Scientist: The target is a CENP-V/GFA domain-containing protein: MIKGRCECGAVAFEVENVRDTVTVCHCSQCRRTSGHLWASTHAPFDQLTFLNDEGLRWYASSDHAKRGFCTHCGSSLFYRMNDEAGIGIAAGCLDDTSTLHISKHIFVADKGDYYPLPDDAEIIENS

The starting minibinder is: QIPFELLSLKEQKAVLGREFEALAARHRGRDAALRKEAFDLYYDAFFDGDNDAYDAFLDLLRRNQ

Structure prediction before any mutation:
């Protein structure tokens, strides 16, 4: 059981069976919604329980996915595909990240120019 | 009824998602190791395109119907 929240607490949750791996997405949408890149882990959606969802809003980011954010503080918290059994959770919003490690970087072909190519995990150019 | 391997990738993902959710519901509150293995295989098959995880996930679903 790991707790997470947005910065202000208007979105707070508990989650079980969080994966040990973090995926870092460098696509332009992830960069625009977060201000840099978006590093996430995954868990089964039915293992996530909201303690507070007052600030939670969903943005339909494409025909196939939506992003959850806090309307009060702006934290980019969630990514979920339609028909997905899981949910992507911003690693930086979890209270205890001691079991997590970055395992891959995706959409690196769309990386921002202002920072170096990562070398700490597997590089996937276009997915 | 179309065989699973002939479904589109989108349809395959939807079927496997529903099957994972059914397995997780049957084992809620117990068999934590099974539930974690099932989700890790589901994830690796779905998001990483890992064909070995795909086969293992289908196998795990079959064994736990």
């Amino acid at each position: 059981m790991i707790k997470g929240r947005c910065e202000c607490g208007a979105v707070a949750f508990e989650v079980e069976n969080v994966r040990d791996t973090v995926t870092v997405c460098h696509c332009s949408q992830c960069r625009r919604t977060s201000g840099h890149l978006w590093a996430s882990t995954h868990a089964p959606f039915d293992q996530l329980t909201f303690l507070n969802d007052e600030g939670l809003r969903w943005y339909a980011s494409s025909d196939h996915a939506k992003r959850g954010f806090c309307t009060h503080c702006g934290s980019s918290l969630f990514y979920r595909m339609n028909d997905e059994a899981g949910i992507g959770i911003a690693a930086g919003c979890l209270d205890d990240t001691s079991t997590l490690h970055i395992s891959k970087h995706i959409f690196v072909a769309d990386k921002g120019d202002y920072y170096p190519l990562p070398d700490d995990a597997e590089i996937i150019e276009n997915s | 009824q179309i065989p699973f391997e002939l479904l589109s990738l989108k349809e395959q993902k939807a079927v496997l998602g529903r099957e994972f959710e059914a397995l997780a519901a049957r084992h809620r509150g117990r068999d934590a190791a099974l539930r974690k293995e099932a989700f890790d295989l589901y994830y690796d098959a779905f998001f990483d395109g890992d064909n070995d995880a795909y086969d293992a996930f289908l196998d795990l679903l079959r064994r736990n119907q």

Every structure and outcome here comes from computer prediction rather than measurement.

The first change is F39Y, in the binder's second helix, where F39 rests against target R19, H42, A43, P44 and G86. What happens?

Colleague: Computed binding stays about level, so the starting design remains the current lead. Tyrosine keeps those contacts and adds hydrogen bonds to target H42 and the A43 backbone. They may only repay the cost of taking its hydroxyl out of water.

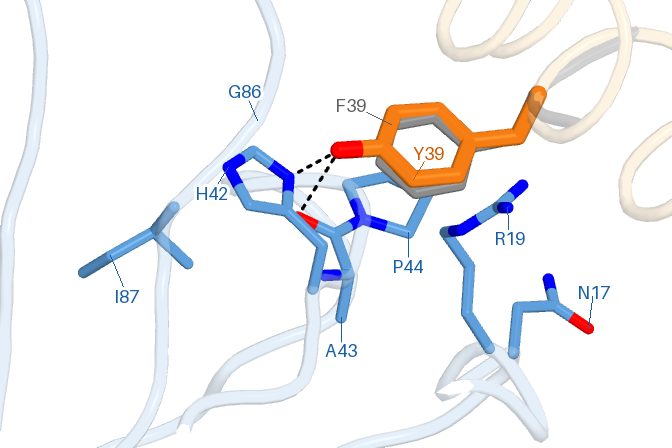
F39Y is shown with the old side chain gray, the new one orange and target residues, including H42 and A43, blue. Each close-up shows one of several predicted models, with close polar atoms joined by dashes; the discussion ignores those that don't recur across predictions.

Scientist: What about F39S, which takes the ring out of that same site?

Colleague: Computed binding goes down sharply, and the binder cannot be placed on the target with confidence. Serine is probably too small and polar to cover the surface that the ring covers.

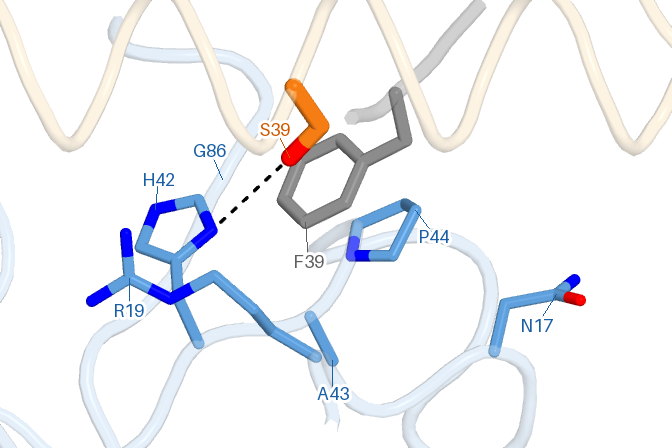
F39S is shown with target R19, H42, A43, P44 and G86.

Scientist: In the binder's first helix, G17 only grazes target A85. How does G17V fare?

Colleague: Computed binding goes up, and this variant becomes the current lead. Valine lies against target E84 and A85, plausibly filling space that glycine leaves empty. Replacing a flexible glycine may also steady the helix.

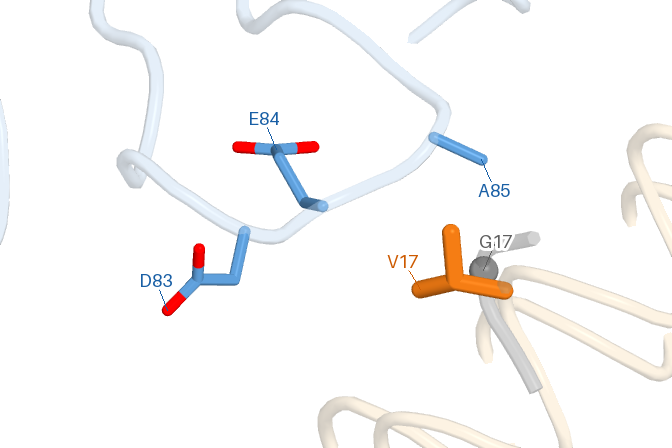
G17V is shown beside target D83, E84 and A85.

Scientist: With V17 in place, binder F47 in the second helix touches target H42, M81 and E84. What does F47V do?

Colleague: It sends computed binding far down. Valine makes no lasting target contact. Binder K13 and Y42 gain polar contacts with target E84, and binder R35 pairs with target E16, but binder V17, E21 and F46 lose packing at target E84 or A85. The short side chain probably cannot span the gap that the ring does.

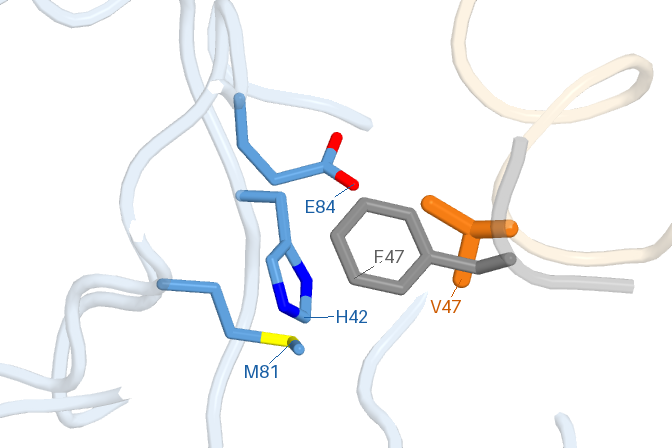
F47V is shown with target H42, M81 and E84.

Scientist: And F39Y on this lead, where the ring still sits among target R19, H42, A43, P44 and G86?

Colleague: Computed binding hardly moves, so F39 stays. Tyrosine preserves the packing and hydrogen bonds to the target's A43 backbone, which suggests that the ring does the useful work.

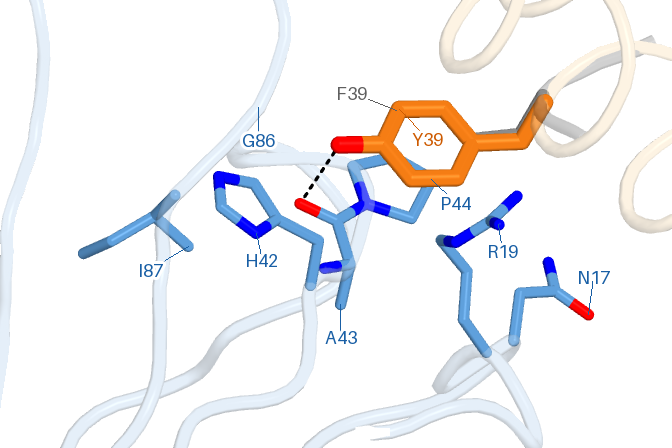
F39Y is shown among target R19, H42, A43, P44 and G86.

Scientist: R28, in a binder loop, forms a salt bridge with target D46. What follows from R28M?

Colleague: Computed binding goes down steeply. Methionine finds no stable partner, and binder E21 loses its contact with target A85. Losing a positive charge near an acidic residue may be the cost, although binder R35 takes over the bridge to D46, so the contacts don't fully explain the size of the drop.

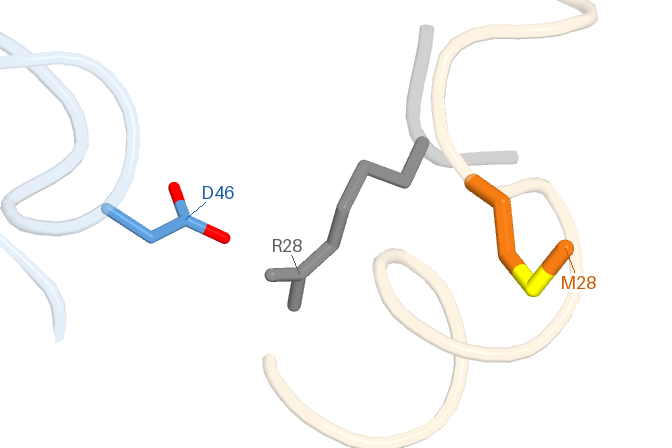
R28M is shown with target D46.

Scientist: In the second helix, binder D40 holds target R19 through a salt bridge and a backbone hydrogen bond, while binder Y43 leans on target R19 and H42. How does D40Q/Y43S do?

Colleague: Computed binding goes down. Q40 touches target R19 and hydrogen bonds to target D20, S43 hydrogen bonds to R19, and binder V17 loses target A85. The new bonds probably cannot replace a charge pair and a ring, but this variant doesn't separate the two changes.

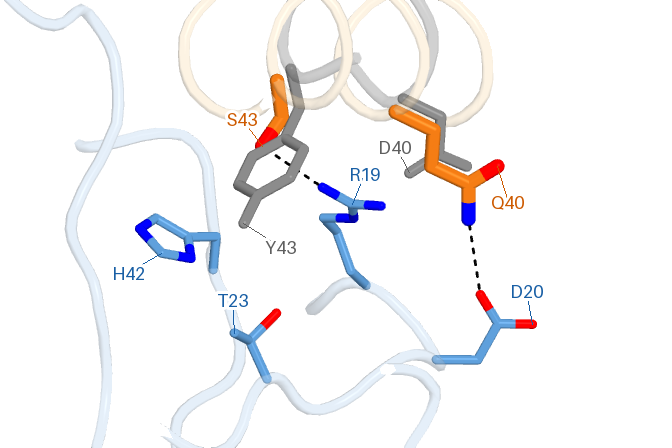
D40Q/Y43S is shown with target R19, D20, T23 and H42.

Scientist: Binder F20, in the first helix, sits against target P44 and A85. What about F20Y?

Colleague: Computed binding goes up, so Y20 joins V17 in the current lead. Tyrosine touches the same residues, and elsewhere binder R35 gains a salt bridge with target E16. The hydroxyl has no evident bonding partner, so the benefit may be indirect.

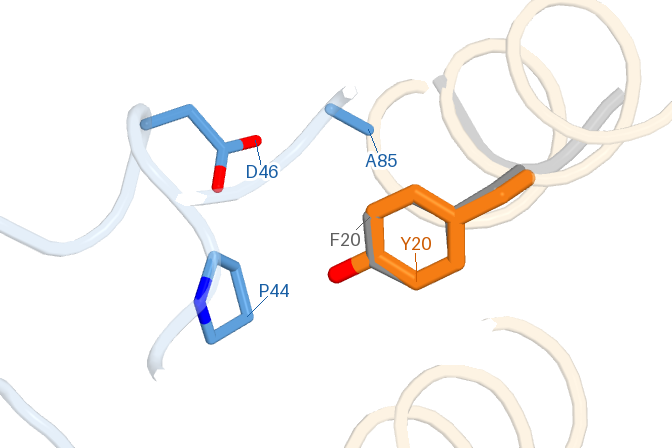
F20Y is shown with target P44, D46 and A85.

Scientist: F39D puts an acid where the binder's ring meets target R19, H42, A43, P44 and G86. What is the result?

Colleague: Computed binding goes a long way down. Aspartate holds no steady contact and the binder shifts. Binder D40, Y43 and D44 pick up contacts, but Y20 loses its packing and R35 its bridge. Even with target R19 nearby, this site seems to need a broad ring more than a negative charge.

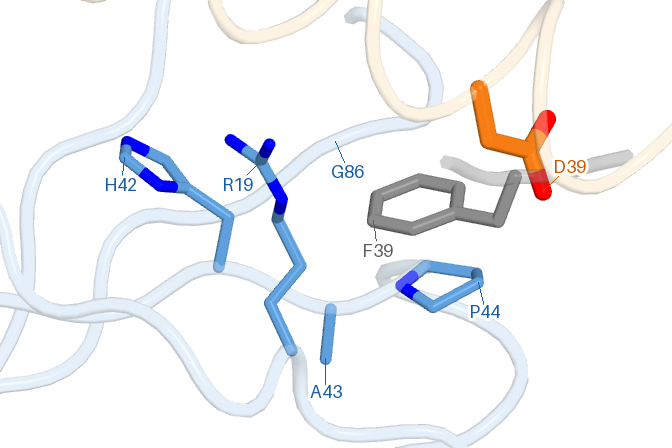
F39D is shown with target R19, H42, A43, P44 and G86.

Scientist: Binder R35, in the second helix, now pairs with target E16. What happens with R35Q?

Colleague: That takes computed binding down. Glutamine only brushes target N17 and Q47. It is shorter than arginine and uncharged, so the missing salt bridge is the likely cause.

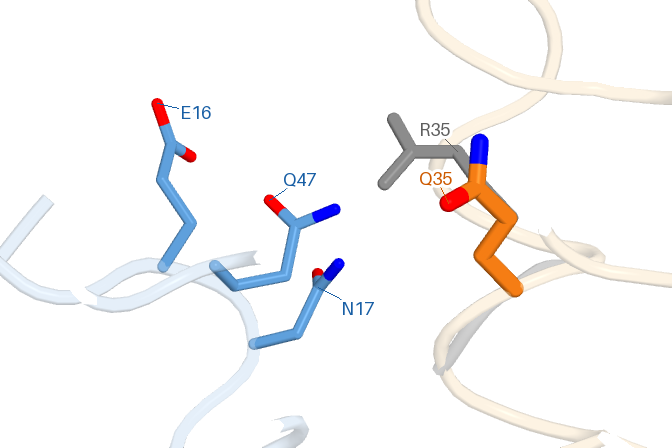
R35Q is shown with target E16, N17 and Q47.

Scientist: L61, in the binder's third helix, has no regular contact with the target. And L61V?

Colleague: Computed binding is essentially unchanged, and the lead keeps leucine. Valine doesn't engage the target either, so the interface is probably indifferent to this swap.

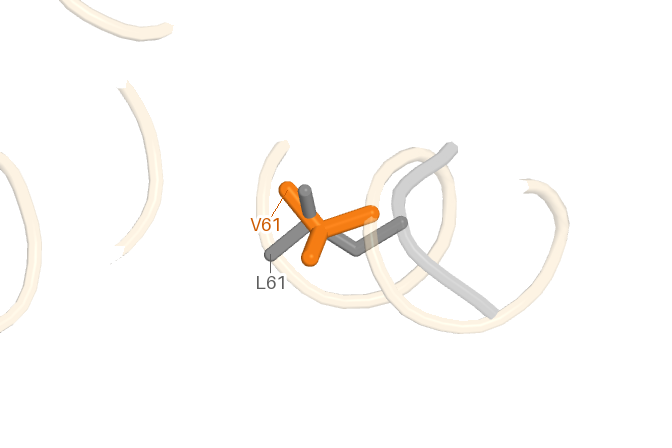
L61V is shown with no target residue near enough to draw.

Scientist: With Y20 present, binder F39 still contacts target R19, H42, A43, P44 and G86. How does F39Y compare here?

Colleague: Computed binding again holds about steady, and F39 is retained. Tyrosine keeps the packing and hydrogen bonds to target H42 and the A43 backbone. Extra hydrogen bonds apparently need not bring a net gain.

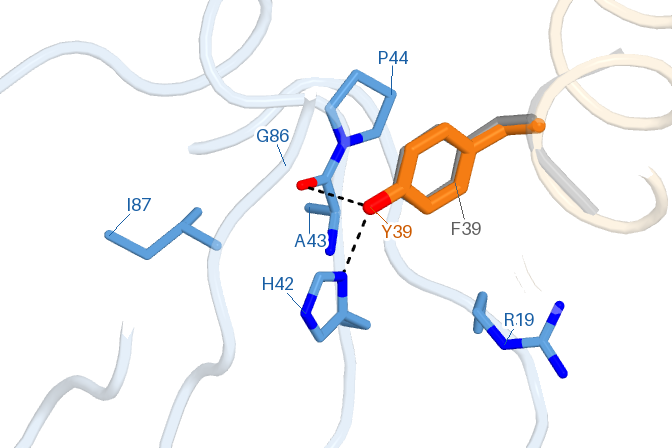
F39Y is shown against target R19, H42, A43, P44 and G86.

Scientist: Binder Y42, in the second helix, touches target A85 and hydrogen bonds to its backbone, while binder Y43 lies on target R19 and H42. What does Y42F/Y43D give?

Colleague: Computed binding goes down heavily. F42 still touches A85 but has no hydroxyl for the bond. D43 forms a salt bridge with R19 and both touches and hydrogen bonds to H42. Binder V17 and Y20 lose some packing, and binder D40 trades its backbone bond to R19 for packing. The missing hydroxyl, the missing ring or both could be responsible.

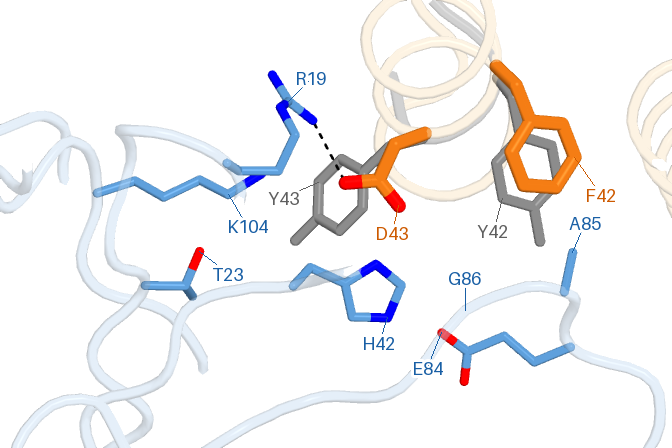
Y42F/Y43D is shown with target R19, H42 and A85.

Scientist: R35D/Y43W alters both the binder's bridge to target E16 and its ring on target R19 and H42. How does it come out?

Colleague: Computed binding is far down. D35 merely skims target N17, while W43 keeps the old contacts and adds target E84. Binder F47 loses its packing, though binder R28 gains target D46 and binder F46 gains target M81. Repulsion from E16 and crowding by tryptophan are both plausible.

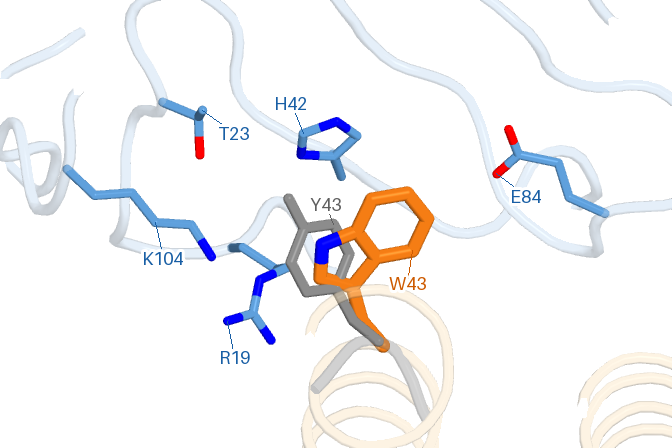
The Y43W change is shown with target R19, H42 and E84.

Scientist: In the current lead, the binder's loop residue R28 has no lasting target contact. What does R28E do?

Colleague: Computed binding goes down. Glutamate makes no steady contact either, and binder R35 loses its bridge to target E16. Together with R28M, this suggests that positive charge helps near target D46 even without a persistent salt bridge.

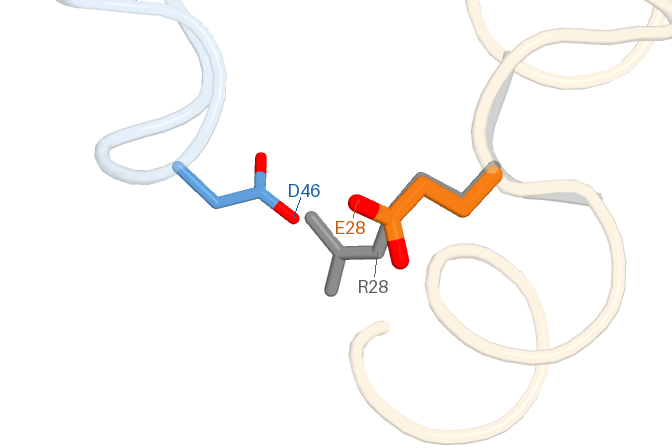
R28E is shown with target D46.

Scientist: What about R35N/D40W, replacing the binder residues that pair with target E16 and R19, respectively?

Colleague: Computed binding goes down sharply, with no reliable placement of the binder and so no new contacts to interpret. Removing both charge pairs while adding a bulky ring may be too much, but each change's share is unknown.

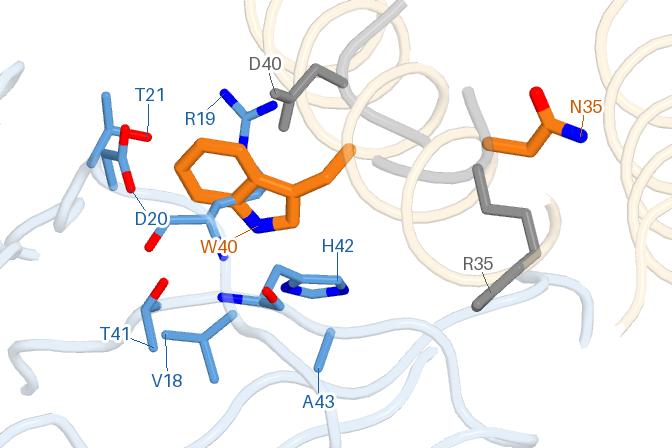
R35N/D40W is laid onto the earlier design's pose, with target residues including R19, D20 and H42.

Scientist: Binder F47 still reaches target H42, M81 and E84. How does F47T fare?

Colleague: Computed binding goes down with threonine, which keeps no consistent hold on the target. Like valine, it is short and branches close to the backbone, so it probably lacks the reach.

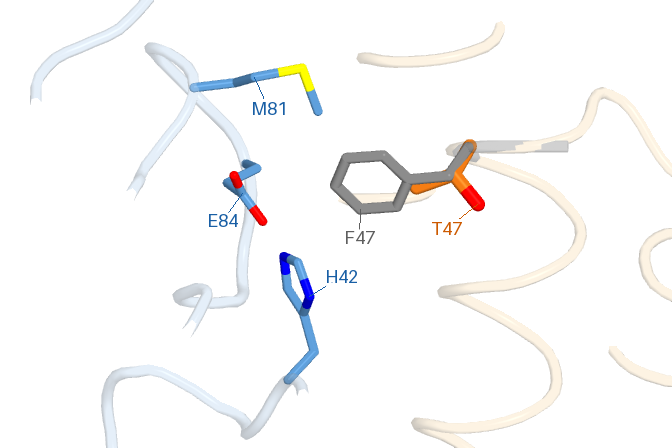
F47T is shown with target H42, M81 and E84.

Scientist: And Y43W alone, where the binder's tyrosine meets target R19 and H42?

Colleague: Computed binding goes down a great deal. Tryptophan touches both residues, but binder F47 loses target H42. The larger ring may disturb its neighbour, and it is costly even without R35D.

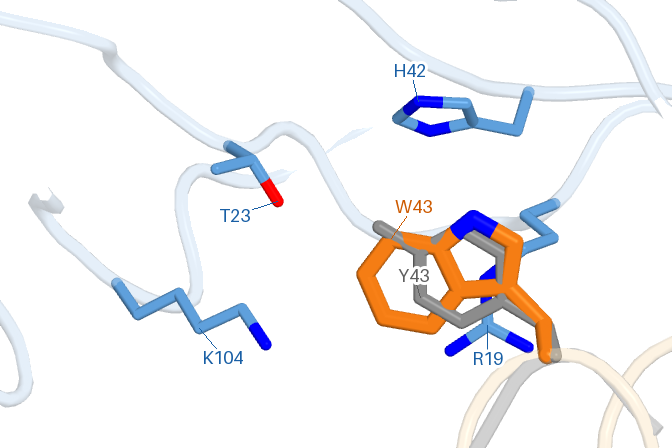
Y43W is shown with target R19, T23, H42 and K104.

Scientist: F4, in a binder loop, has no stable target contact, while binder F47 lies against target H42, M81 and E84. What happens with F4R/F47H?

Colleague: Computed binding goes up, and both changes enter the current lead. R4 has no steady partner, H47 hydrogen bonds to target E84, and binder F46 gains packing against target M81. Histidine's polar ring may suit this acidic loop, but arginine could help through overall charge, so neither change can take the credit alone.

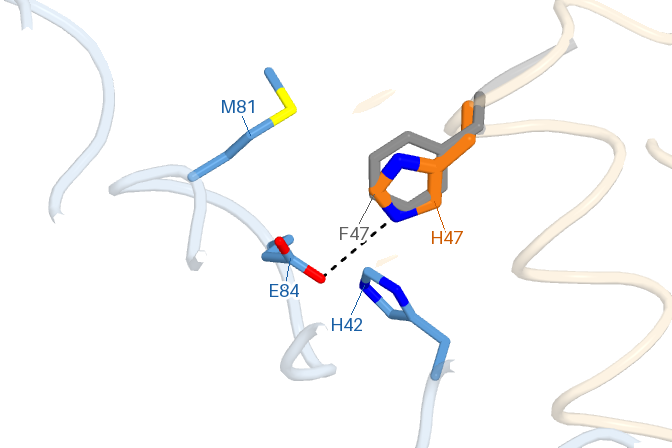
The F47H change is shown with target H42, M81 and E84.

Scientist: Which variant is best overall?

Colleague: The one carrying F4R/G17V/F20Y/F47H. Its computed binding is far above that of the starting design, and its interface is predicted with confidence.

Its sequence is: QIPRELLSLKEQKAVLVREYEALAARHRGRDAALRKEAFDLYYDAFHDGDNDAYDAFLDLLRRNQ

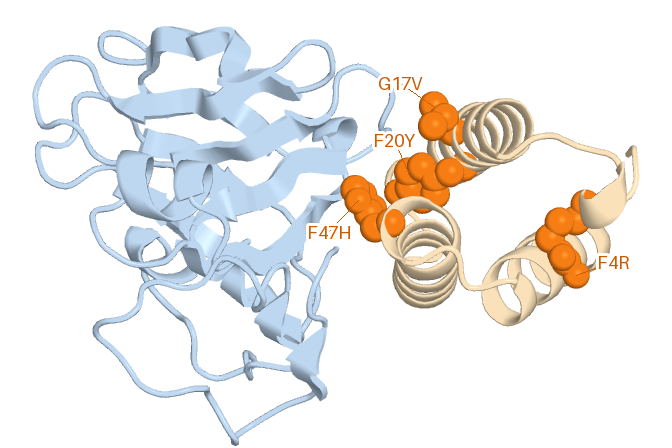
The whole final complex is shown with the target pale blue, the binder pale orange and side chains that differ from the start as orange spheres.

Scientist: So what does this target want from a binder?

Colleague: The predictions favor an aromatic centre on the second helix: phenylalanine or tyrosine at binder position 39, against target R19, H42, A43, P44 and G86, and tyrosine at 43, against R19 and H42. Binder V17, Y20, E21, Y42 and F46 gather around the target loop containing E84 and A85, with valine preferred to glycine at 17 and tyrosine to phenylalanine at 20. Position 47 does best with a ring, either phenylalanine or, alongside R4, histidine.

Around that centre, they favor complementary charges: binder R35 for target E16, binder D40 and D44 for target R19, and binder D48 for target K104. Of these, only R35 is changed on its own. Arginine is also preferred at binder position 28.

They argue against small polar or acidic residues at 39, short branched ones at 47, tryptophan at 43, and giving up the positive charge at 28 or 35.